# Redesigning a minibinder for TATA-box-binding protein, variant by variant

The target is TATA-box-binding protein from Haladaptatus, possibly a single domain of it: MTAQSASTSTTIENIVASTQIKQELDVKQLGADLEGGIYDHEQFPGVIFRSPTTQATMLLYRSGKIISTGANCIEDVEEGYRILFSHLRTLGIAVTAQPSITIQNLVSSADLRISLDLNALAIGLGIEEIEYEPEQFPGLVYRPDGISIVILVFNNGKLIITGAKTESETQIGVERVKSRLTELGFSDY

The starting binder is a 63-residue minibinder: NEEEKIKELEEPFFELLRYFFKNGKLDEKRAIAILGKFEALVEGSDDLEEVEEAKEFVKRKFS

Structure prediction before any mutation:
Amino acid sequence: MTAQSASTSTTIENIVASTQIKQELDVKQLGADLEGGIYDHEQFPGVIFRSPTTQATMLLYRSGKIISTGANCIEDVEEGYRILFSHLRTLGIAVTAQPSITIQNLVSSADLRISLDLNALAIGLGIEEIEYEPEQFPGLVYRPDGISIVILVFNNGKLIITGAKTESETQIGVERVKSRLTELGFSDY
Amino acid sequence: NEEEKIKELEEPFFELLRYFFKNGKLDEKRAIAILGKFEALVEGSDDLEEVEEAKEFVKRKFS
């Protein structure tokens, strides 16, 4: 049973995943043969395949590395790979039946539902954990100590959280922001 | 040592965000889309030259 009233809702906006097949890909030939695949070597060194039924875009590299991006749930990541592998098998490319899919990054959003004076926040947090140069970028960049998460904090209280591989890590990052805001007197979280 | 800390802020990502901020309209939704695309390309990249190519690809894609 969780203490629901203390949580800030987070939304997964993008999942970056990867897998590696055990052979090189002829990306020029694959671009010609893969239905829905696009190869333009002046723009991108691999094949771009937009999944027909999910939000996922698949990036196929000559090395056999295949990156999924654009999906916002794990089920769509898995479906994107399933569809792509079906196409690759039809073209005679030997792929394993059970690819090892690794979640590489989650990009998530959250809304603290408060307004923030980012200049005051930058002073309170200190230079060790942040970068804030509003003439260059309107958000405050926060890197909480001890974790590999980067959080963009905007003056309307919206957050972009990246660097997490799980939703639990995303929530840890959000809770650290809320804890620091409370400690510094910006809120009563 | 501020220069070292700036490097730790994942400078290539924020260079892209600063680029789009200076050249036009950058809002939360666009920042999310830019980060998602760049991170996917970096994950596929094998060296720093490919990371630079990824930055240029994103600049073209979202211009």

Every structure and every effect on binding described here was computed by a structure prediction model; none was measured in a laboratory.

## Isoleucine 6 to arginine, glutamate 43 to alanine

This variant changed the starting design, the first current lead. Ile6, in the binder's helix 1, had no lasting contact with the target. Glu43, in helix 2, hydrogen-bonded to the target's Gln104, lay against Ile67 and Gln104, and bonded through its own backbone to Lys65.

The variant was predicted to bind more weakly, so the current lead stayed. The model could not place the new complex reliably, which leaves no contacts to explain the result.

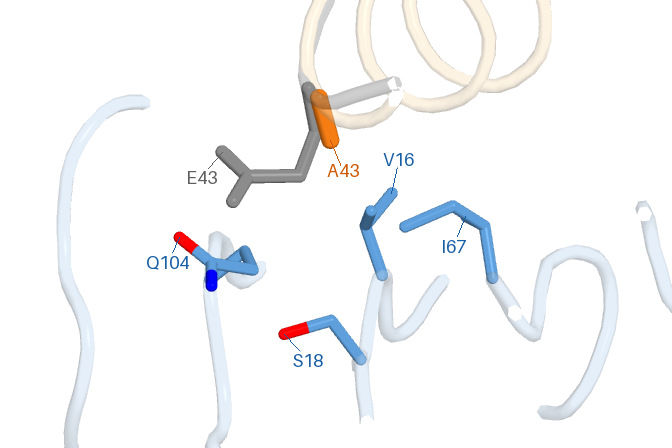
Glutamate 43 to alanine, near the target's Val16, Ser18, Ile67 and Gln104; the old side chain is gray, the new one orange and the target's residues blue. These views use one predicted model apiece and draw its polar contacts as dashes; some don't hold up in repeat predictions, and the text doesn't count them.

## Glutamate 28 to isoleucine

Glu28, in helix 2, only grazed the target's Lys158 and Ile160.

Predicted affinity was essentially unchanged, and the replacement was not carried forward. Ile28 settled against Phe154, Lys158 and Ile160, while Glu39 of the binder lost its hydrogen bond to the target's Thr162. The added greasy contact may have been offset by that loss.

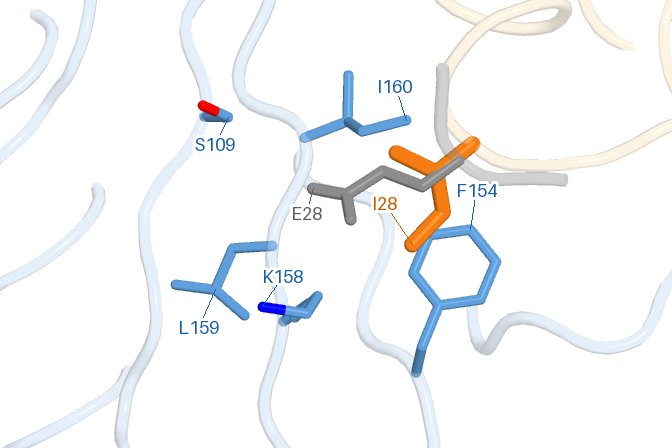
Glutamate 28 to isoleucine, near the target's Ser109, Phe154, Lys158, Leu159 and Ile160.

## Phenylalanine 14 to isoleucine, glutamate 28 to asparagine, glycine 36 to serine

Phe14, in helix 1, rested on the target's Val141 and Val150. Glu28 made its slight contacts with Lys158 and Ile160, and Gly36, in helix 2, had only passing contact with Asn14, Val16, Thr69 and Val107.

The variant was predicted to bind more tightly and became the current lead with all three replacements. Ile14 kept Val141 but not Val150, Asn28 still made only light contact, and Ser36 gained a hydrogen bond to the target's Asn14. That polar pairing is a plausible benefit, though the three changes were not tested apart.

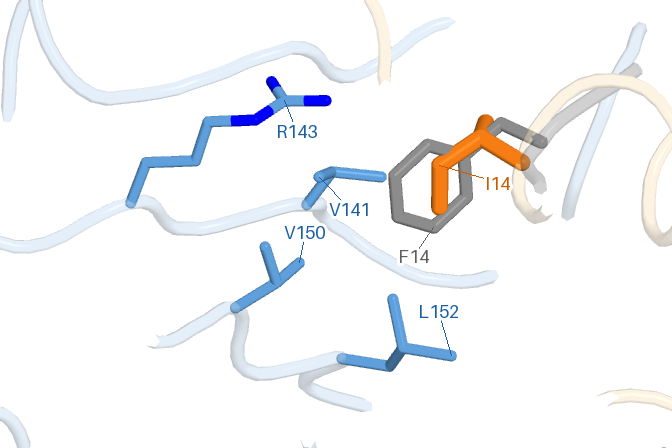
Phenylalanine 14 to isoleucine, near the target's Val141, Arg143, Val150 and Leu152.

## Arginine 18 to lysine

Arg18, in helix 1, formed a salt bridge with the target's Glu131 and lay against Gln136.

Predicted affinity was higher, and Lys18 joined the current lead. Lysine paired with Glu133 instead of Glu131 and stayed against Gln136. Both side chains carry a positive charge suited to this acidic patch; the contacts do not show why lysine did better.

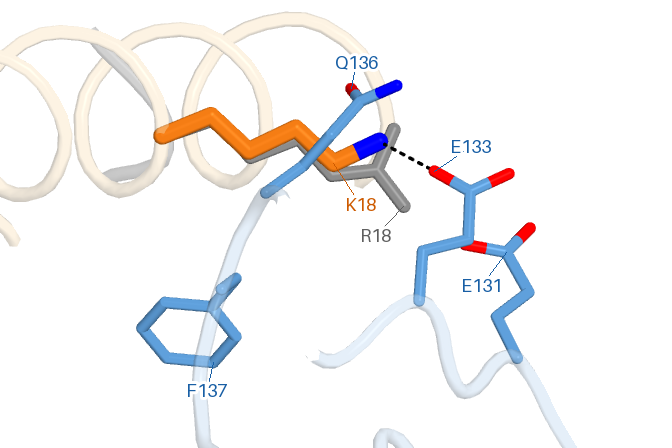
Arginine 18 to lysine, near the target's Glu131, Glu133, Gln136 and Phe137.

## Glutamate 10 to tryptophan, leucine 26 to glutamine, leucine 35 to proline, leucine 41 to isoleucine

Glu10, in helix 1, formed a salt bridge with the target's Arg143. Leu26, in the loop between helices 1 and 2, lay on Phe137. In helix 2, Leu35 just reached Leu152 and Ile160, and Leu41 rested on Phe44.

The variant was predicted to bind much more weakly, and none of it was kept. No dependable placement emerged, so the new contacts are unknown. Proline tends to disrupt a helix, which may have contributed, but four changes at once hide the cause.

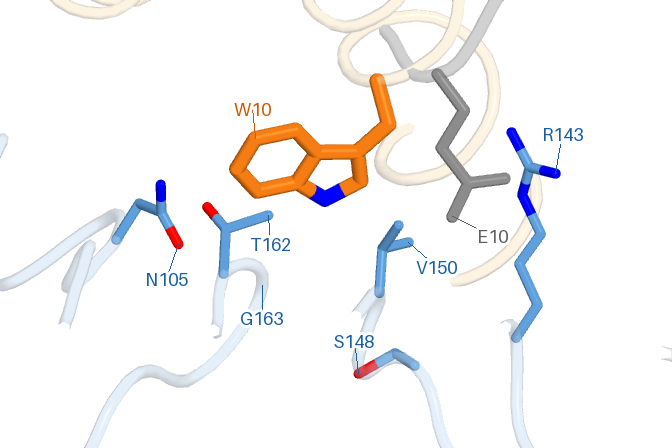
Glutamate 10 to tryptophan, near the target's Asn105, Arg143, Ser148, Val150, Thr162 and Gly163.

## Isoleucine 6 to arginine, phenylalanine 21 to tyrosine, glutamate 39 to serine, glutamate 43 to alanine

In the current lead, Ile6 lay on the target's Ser148, and Phe21, in helix 1, on Gln136, Phe137 and Pro138. In helix 2, Glu39 hydrogen-bonded to Asn105 and Thr162, while Glu43 touched Val16, Ile67 and Gln104, with a side-chain hydrogen bond to Gln104 and a backbone one to Lys65.

This variant was predicted to bind more tightly, and all four replacements entered the current lead. Arg6 and Tyr21 kept the earlier contacts. Ser39 kept its bond to Asn105 but not Thr162; Ala43 kept the backbone bond to Lys65 and its contact with Gln104. The contacts do not explain the gain. The changes at positions 6 and 43 had fared poorly as a pair in the starting design, so their value seems to depend on the surrounding sequence.

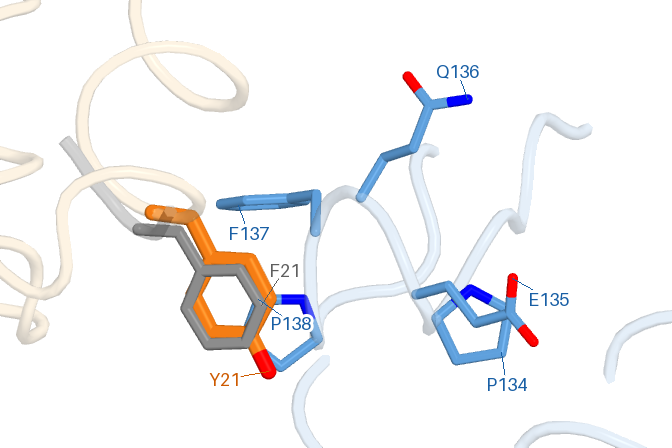
Phenylalanine 21 to tyrosine, near the target's Pro134, Glu135, Gln136, Phe137 and Pro138.

## Lysine 18 to arginine, serine 36 to asparagine, alanine 40 to valine

Lys18 now bridged to both Glu131 and Glu133 of the target and lay against Gln136. Ser36 hydrogen-bonded to Asn14, and Ala40, in helix 2, nestled against Val16 and Thr69.

Predicted affinity was much lower, and the current lead was unchanged. The model found no trustworthy pose. Asparagine and valine are both bulkier than the residues they replaced, so crowding along helix 2 is possible, but the three effects cannot be separated.

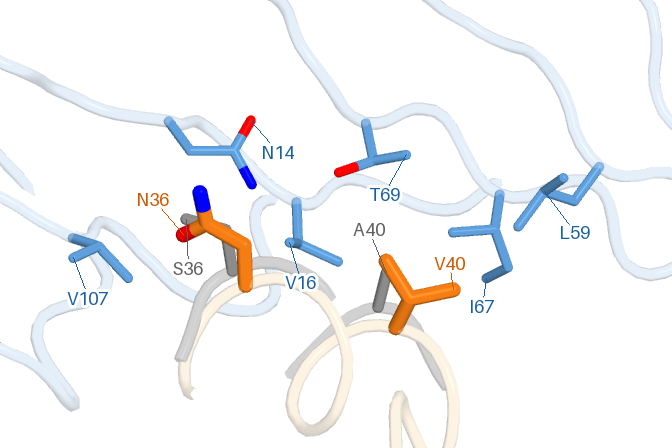
Alanine 40 to valine and serine 36 to asparagine, near the target's Asn14, Val16, Leu59, Ile67, Thr69 and Val107.

## Alanine 43 to leucine

Ala43 bonded through its backbone to the target's Lys65 and touched Gln104.

On its own, this replacement was predicted to weaken binding greatly, and it was dropped. Leu43 kept both contacts, but Ser39 no longer rested on the target's Asn105. Leucine brings bulk without any polar group to pair with Gln104, which may be why it suited this spot less than either alanine or the original glutamate.

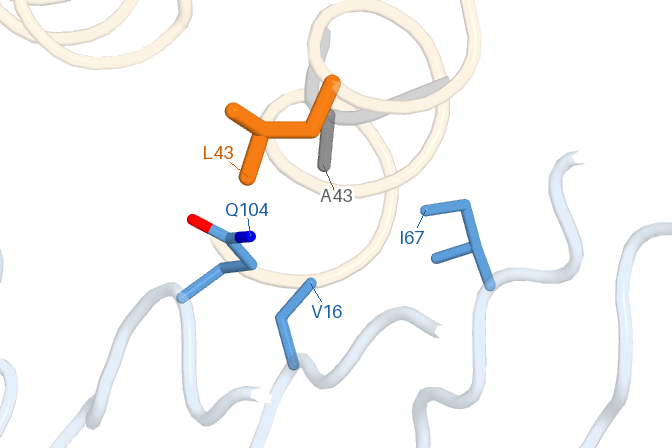
Alanine 43 to leucine, near the target's Val16, Ile67 and Gln104.

## Serine 36 to phenylalanine

Ser36 hydrogen-bonded to the target's Asn14 and lay against it.

The variant was predicted to bind far more weakly, so serine stayed. No reliable pose was produced. Phenylalanine is much larger than serine and cannot replace its side-chain hydrogen bond, a likely reason for the loss.

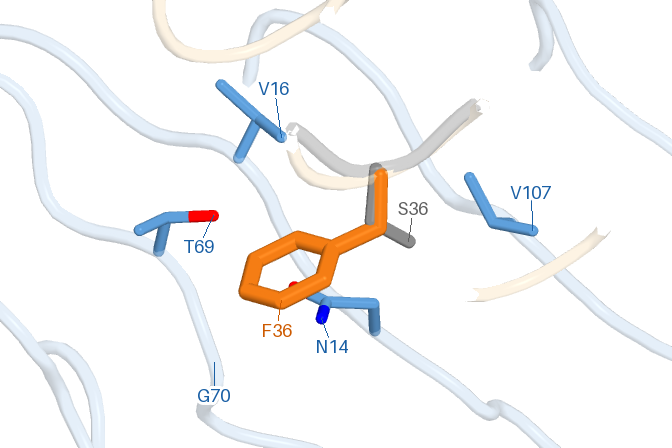
Serine 36 to phenylalanine, near the target's Asn14, Val16, Thr69, Gly70 and Val107.

## Leucine 26 to phenylalanine, phenylalanine 57 to methionine

Leu26, in the loop, rested on the target's Phe137. Phe57, in helix 3, lay against Gln43 and Phe44.

Predicted affinity rose, and both replacements were carried forward. Phe26 reached Phe137, Pro138 and Phe154, while Met57 had only light contact with Gln43 and Phe44. The larger aromatic ring at position 26 probably helped by covering more greasy surface, but the pair was never split.

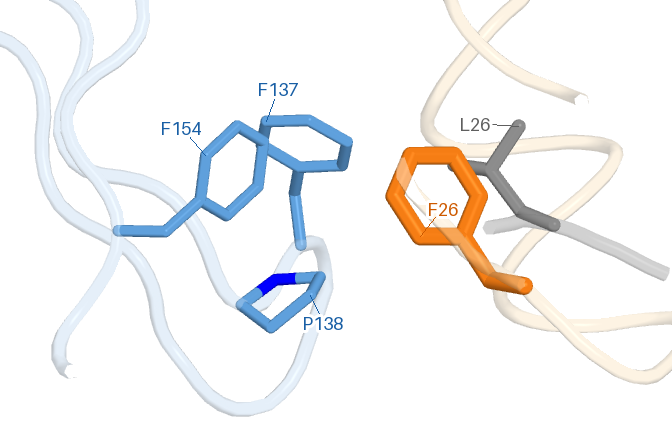
Leucine 26 to phenylalanine, near the target's Phe137, Pro138 and Phe154.

## Tyrosine 21 to leucine, phenylalanine 26 to leucine

Tyr21 covered the target's Gln136, Phe137 and Pro138, and Phe26 covered Phe137, Pro138 and Phe154.

The double replacement was predicted to bind much more weakly, and the current lead stood. Each leucine touched only Phe137. Nearby, Leu17 moved from Phe137 to Val141, and Lys18 lost its salt bridge with Glu133. Losing two aromatic rings from this greasy patch is the likeliest cause, though the share of each is unknown.

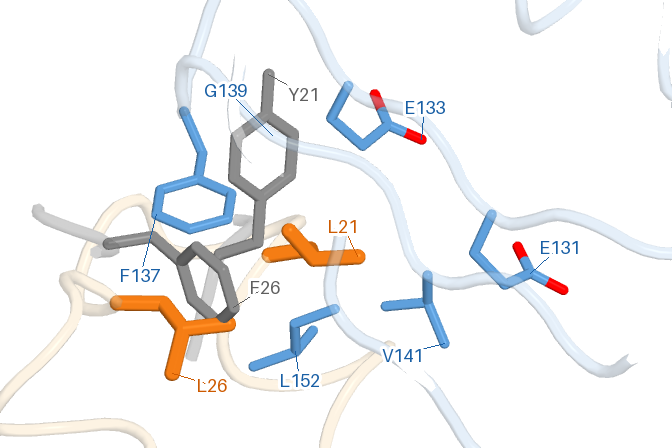
Tyrosine 21 and phenylalanine 26 to leucine, with the old binder laid onto the new pose, near the target's Glu131, Glu133, Phe137, Gly139, Val141 and Leu152.

## Asparagine 28 to isoleucine

Asn28 lay against the target's Phe154 and Ile160.

Predicted affinity barely moved, and asparagine was retained. Ile28 kept both contacts and added Lys158. As with the glutamate tried here earlier, swapping a polar residue for a greasy one made little difference, perhaps because this spot offers both greasy and charged neighbors.

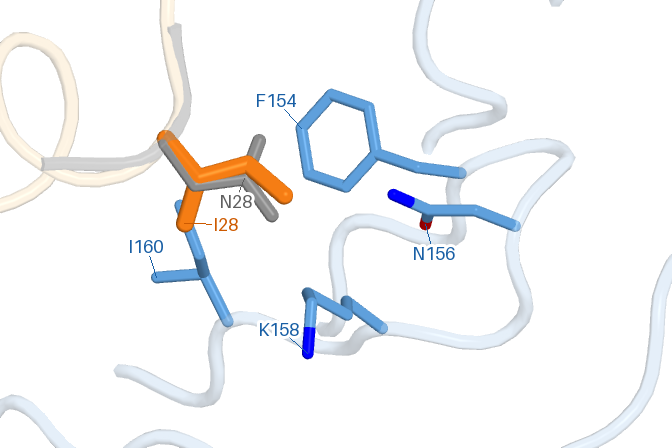
Asparagine 28 to isoleucine, near the target's Phe154, Asn156, Lys158 and Ile160.

## Lysine 18 to isoleucine, asparagine 28 to leucine, alanine 40 to glutamine, glycine 44 to glutamine

Lys18 bridged to the target's Glu131 and Glu133, Asn28 touched Phe154 and Ile160, and Ala40 sat against Val16 and Thr69. Gly44, near the end of helix 2, only brushed Tyr61, Lys65 and Ile67.

The variant was predicted to bind more weakly, and nothing was kept. Gln44 gained a hydrogen bond to Tyr61 and Leu28 added Lys158, but Gln40 shifted to Leu59 and Ile18 rested on Phe137 with no salt bridges. Loss of the positive charge at position 18 may have cost the most, although no single change was isolated.

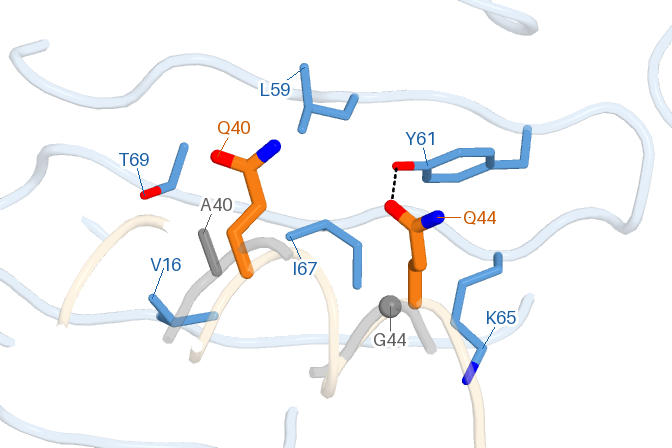
Alanine 40 and glycine 44 to glutamine, near the target's Val16, Leu59, Tyr61, Lys65, Ile67 and Thr69.

## Arginine 6 to glutamine, phenylalanine 26 to arginine

Arg6 lay against the target's Arg143 and hydrogen-bonded to the backbone of Pro144, Ile147 and Ile149. Phe26 covered Phe137, Pro138 and Phe154.

Predicted affinity fell sharply, and the current lead was kept. Gln6 barely reached Ser148, and Arg26 held no lasting contact. A charged side chain is a poor match for the greasy patch Phe26 had covered, but the loss of Arg6's bonds could matter as much.

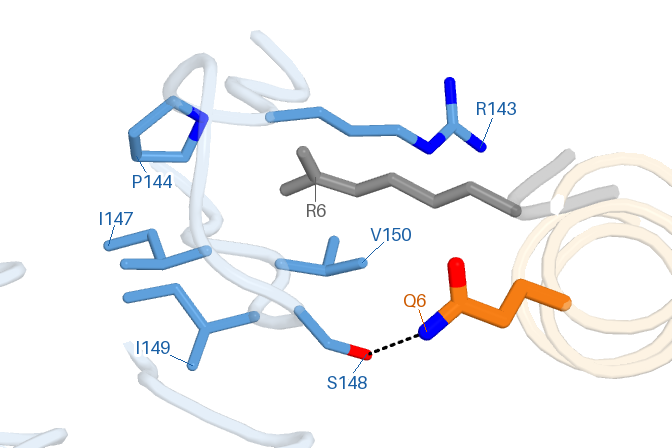
Arginine 6 to glutamine, near the target's Arg143, Pro144, Ile147, Ser148, Ile149 and Val150.

## Leucine 17 to aspartate

Leu17, in helix 1, rested on the target's Phe137.

This single replacement was predicted to weaken binding greatly, so leucine remained. Asp17 still touched Phe137, but Glu10 lost its salt bridge with Arg143 and Lys18 its bridge with Glu131. A negative charge is ill suited to a greasy phenylalanine, the probable root of the trouble.

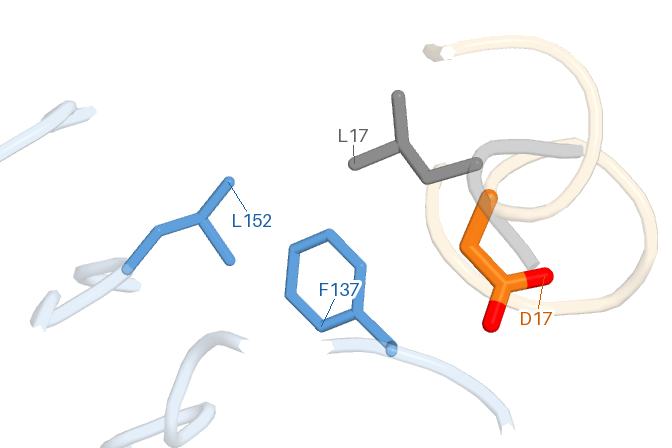
Leucine 17 to aspartate, near the target's Phe137 and Leu152.

## Glutamate 10 to glutamine, aspartate 27 to threonine

Glu10 formed a salt bridge with the target's Arg143 and lay on Val150. Asp27, in the loop, had no steady contact.

Predicted affinity was about the same, and neither replacement was adopted. Gln10 exchanged the salt bridge for a hydrogen bond to Arg143 and kept Val150; Thr27 still touched nothing. Glutamine's polar side chain apparently compensated for the lost charge.

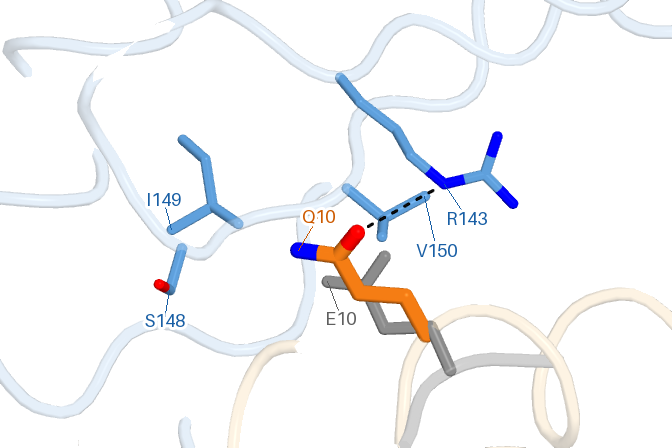
Glutamate 10 to glutamine, near the target's Arg143, Ser148, Ile149 and Val150.

## Isoleucine 14 to histidine, alanine 31 to glutamine, arginine 60 to lysine

Ile14 rested on the target's Val141. Ala31, in helix 2, just touched Ile160, and Arg60, in helix 3, skimmed Glu42 and Gln43.

The variant was predicted to bind much more weakly and was set aside. His14 hydrogen-bonded to Glu131 while still touching Val141, Gln31 gained Phe154 and Ile160, and Lys60 kept only slight contact with Glu42. Histidine is more polar than isoleucine and may suit Val141 less well, but the cause remains uncertain among three changes.

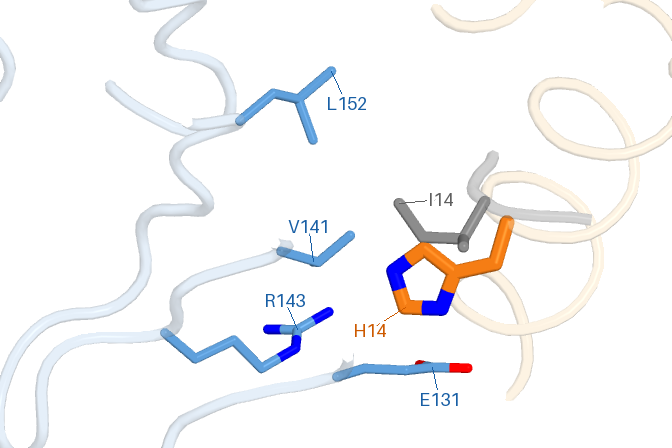
Isoleucine 14 to histidine, near the target's Glu131, Val141, Arg143 and Leu152.

## Glutamate 10 to glutamine, proline 12 to leucine

Glu10 again held Arg143 and Val150 of the target. Pro12, in helix 1, touched nothing on it.

The variant was predicted to bind more tightly, and both replacements entered the current lead. Gln10 hydrogen-bonded to the backbone of Ser148 and lay on Ile149 and Val150; Arg6 bonded to the backbone of Ser148 and Gly163. Leu12 still made no contact. Leucine suits a helix better than proline does, so its help may have been indirect. The same change at position 10 had been neutral alongside threonine 27, which hints at position 12 without proving it.

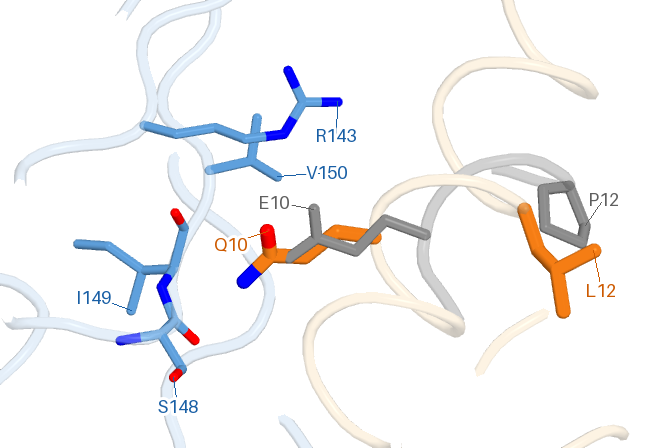
Glutamate 10 to glutamine and proline 12 to leucine, near the target's Arg143, Ser148, Ile149 and Val150.

## The best design

The overall best design is this last current lead, predicted to bind far more tightly than the starting binder: NEEEKRKELQELFIELLKYFYKNGKFDNKRAIAILSKFSALVAGSDDLEEVEEAKEMVKRKFS

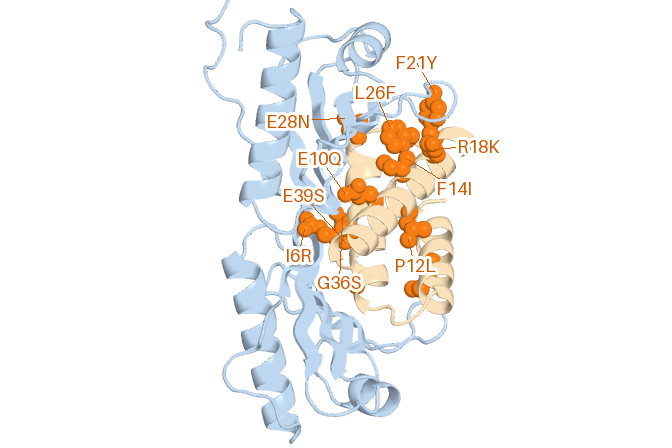
The whole final complex, with the target pale blue, the binder pale orange and the side chains that differ from the start shown as orange spheres.

## What this target wants from a binder

The predictions favor a greasy, aromatic center. Position 17 needs leucine over the target's Phe137; aspartate alone was costly there. Positions 21 and 26 favor aromatic rings over Phe137 and Pro138, with position 26 also reaching Phe154. Leucine at both, or arginine at 26 in a mixed variant, went with large predicted losses. Position 14 seems to favor isoleucine against Val141, though it was never tested alone.

Around that center, charge should match. Lysine at position 18 faces Glu131 and Glu133, and was predicted to do better than arginine in a direct comparison. Arginine at position 6 can reach backbone near Ser148 and Gly163 and pair with Glu169, while glutamine at position 10 bonds to the backbone of Ser148. The support for positions 6 and 10 comes from combined changes.

Along helix 2, small residues are the safer choice. Serine at position 36 meets Asn14, and phenylalanine there was predicted to be very harmful. Alanine at position 43 leaves the backbone bond to Lys65 in place, whereas leucine was strongly disfavored. Alanine at position 40 fits against Val16 and Thr69; valine and glutamine appeared only in variants that did worse. Serine at position 39 keeps a hydrogen bond to Asn105, and position 28 tolerates both polar and greasy residues.

What to avoid, then, is charge on the Phe137 patch, bulk at positions 36 and 43, and loss of the positive charge facing the target's glutamates. Residues that never touch the target also deserve attention, since leucine at position 12 may have helped simply by suiting its helix.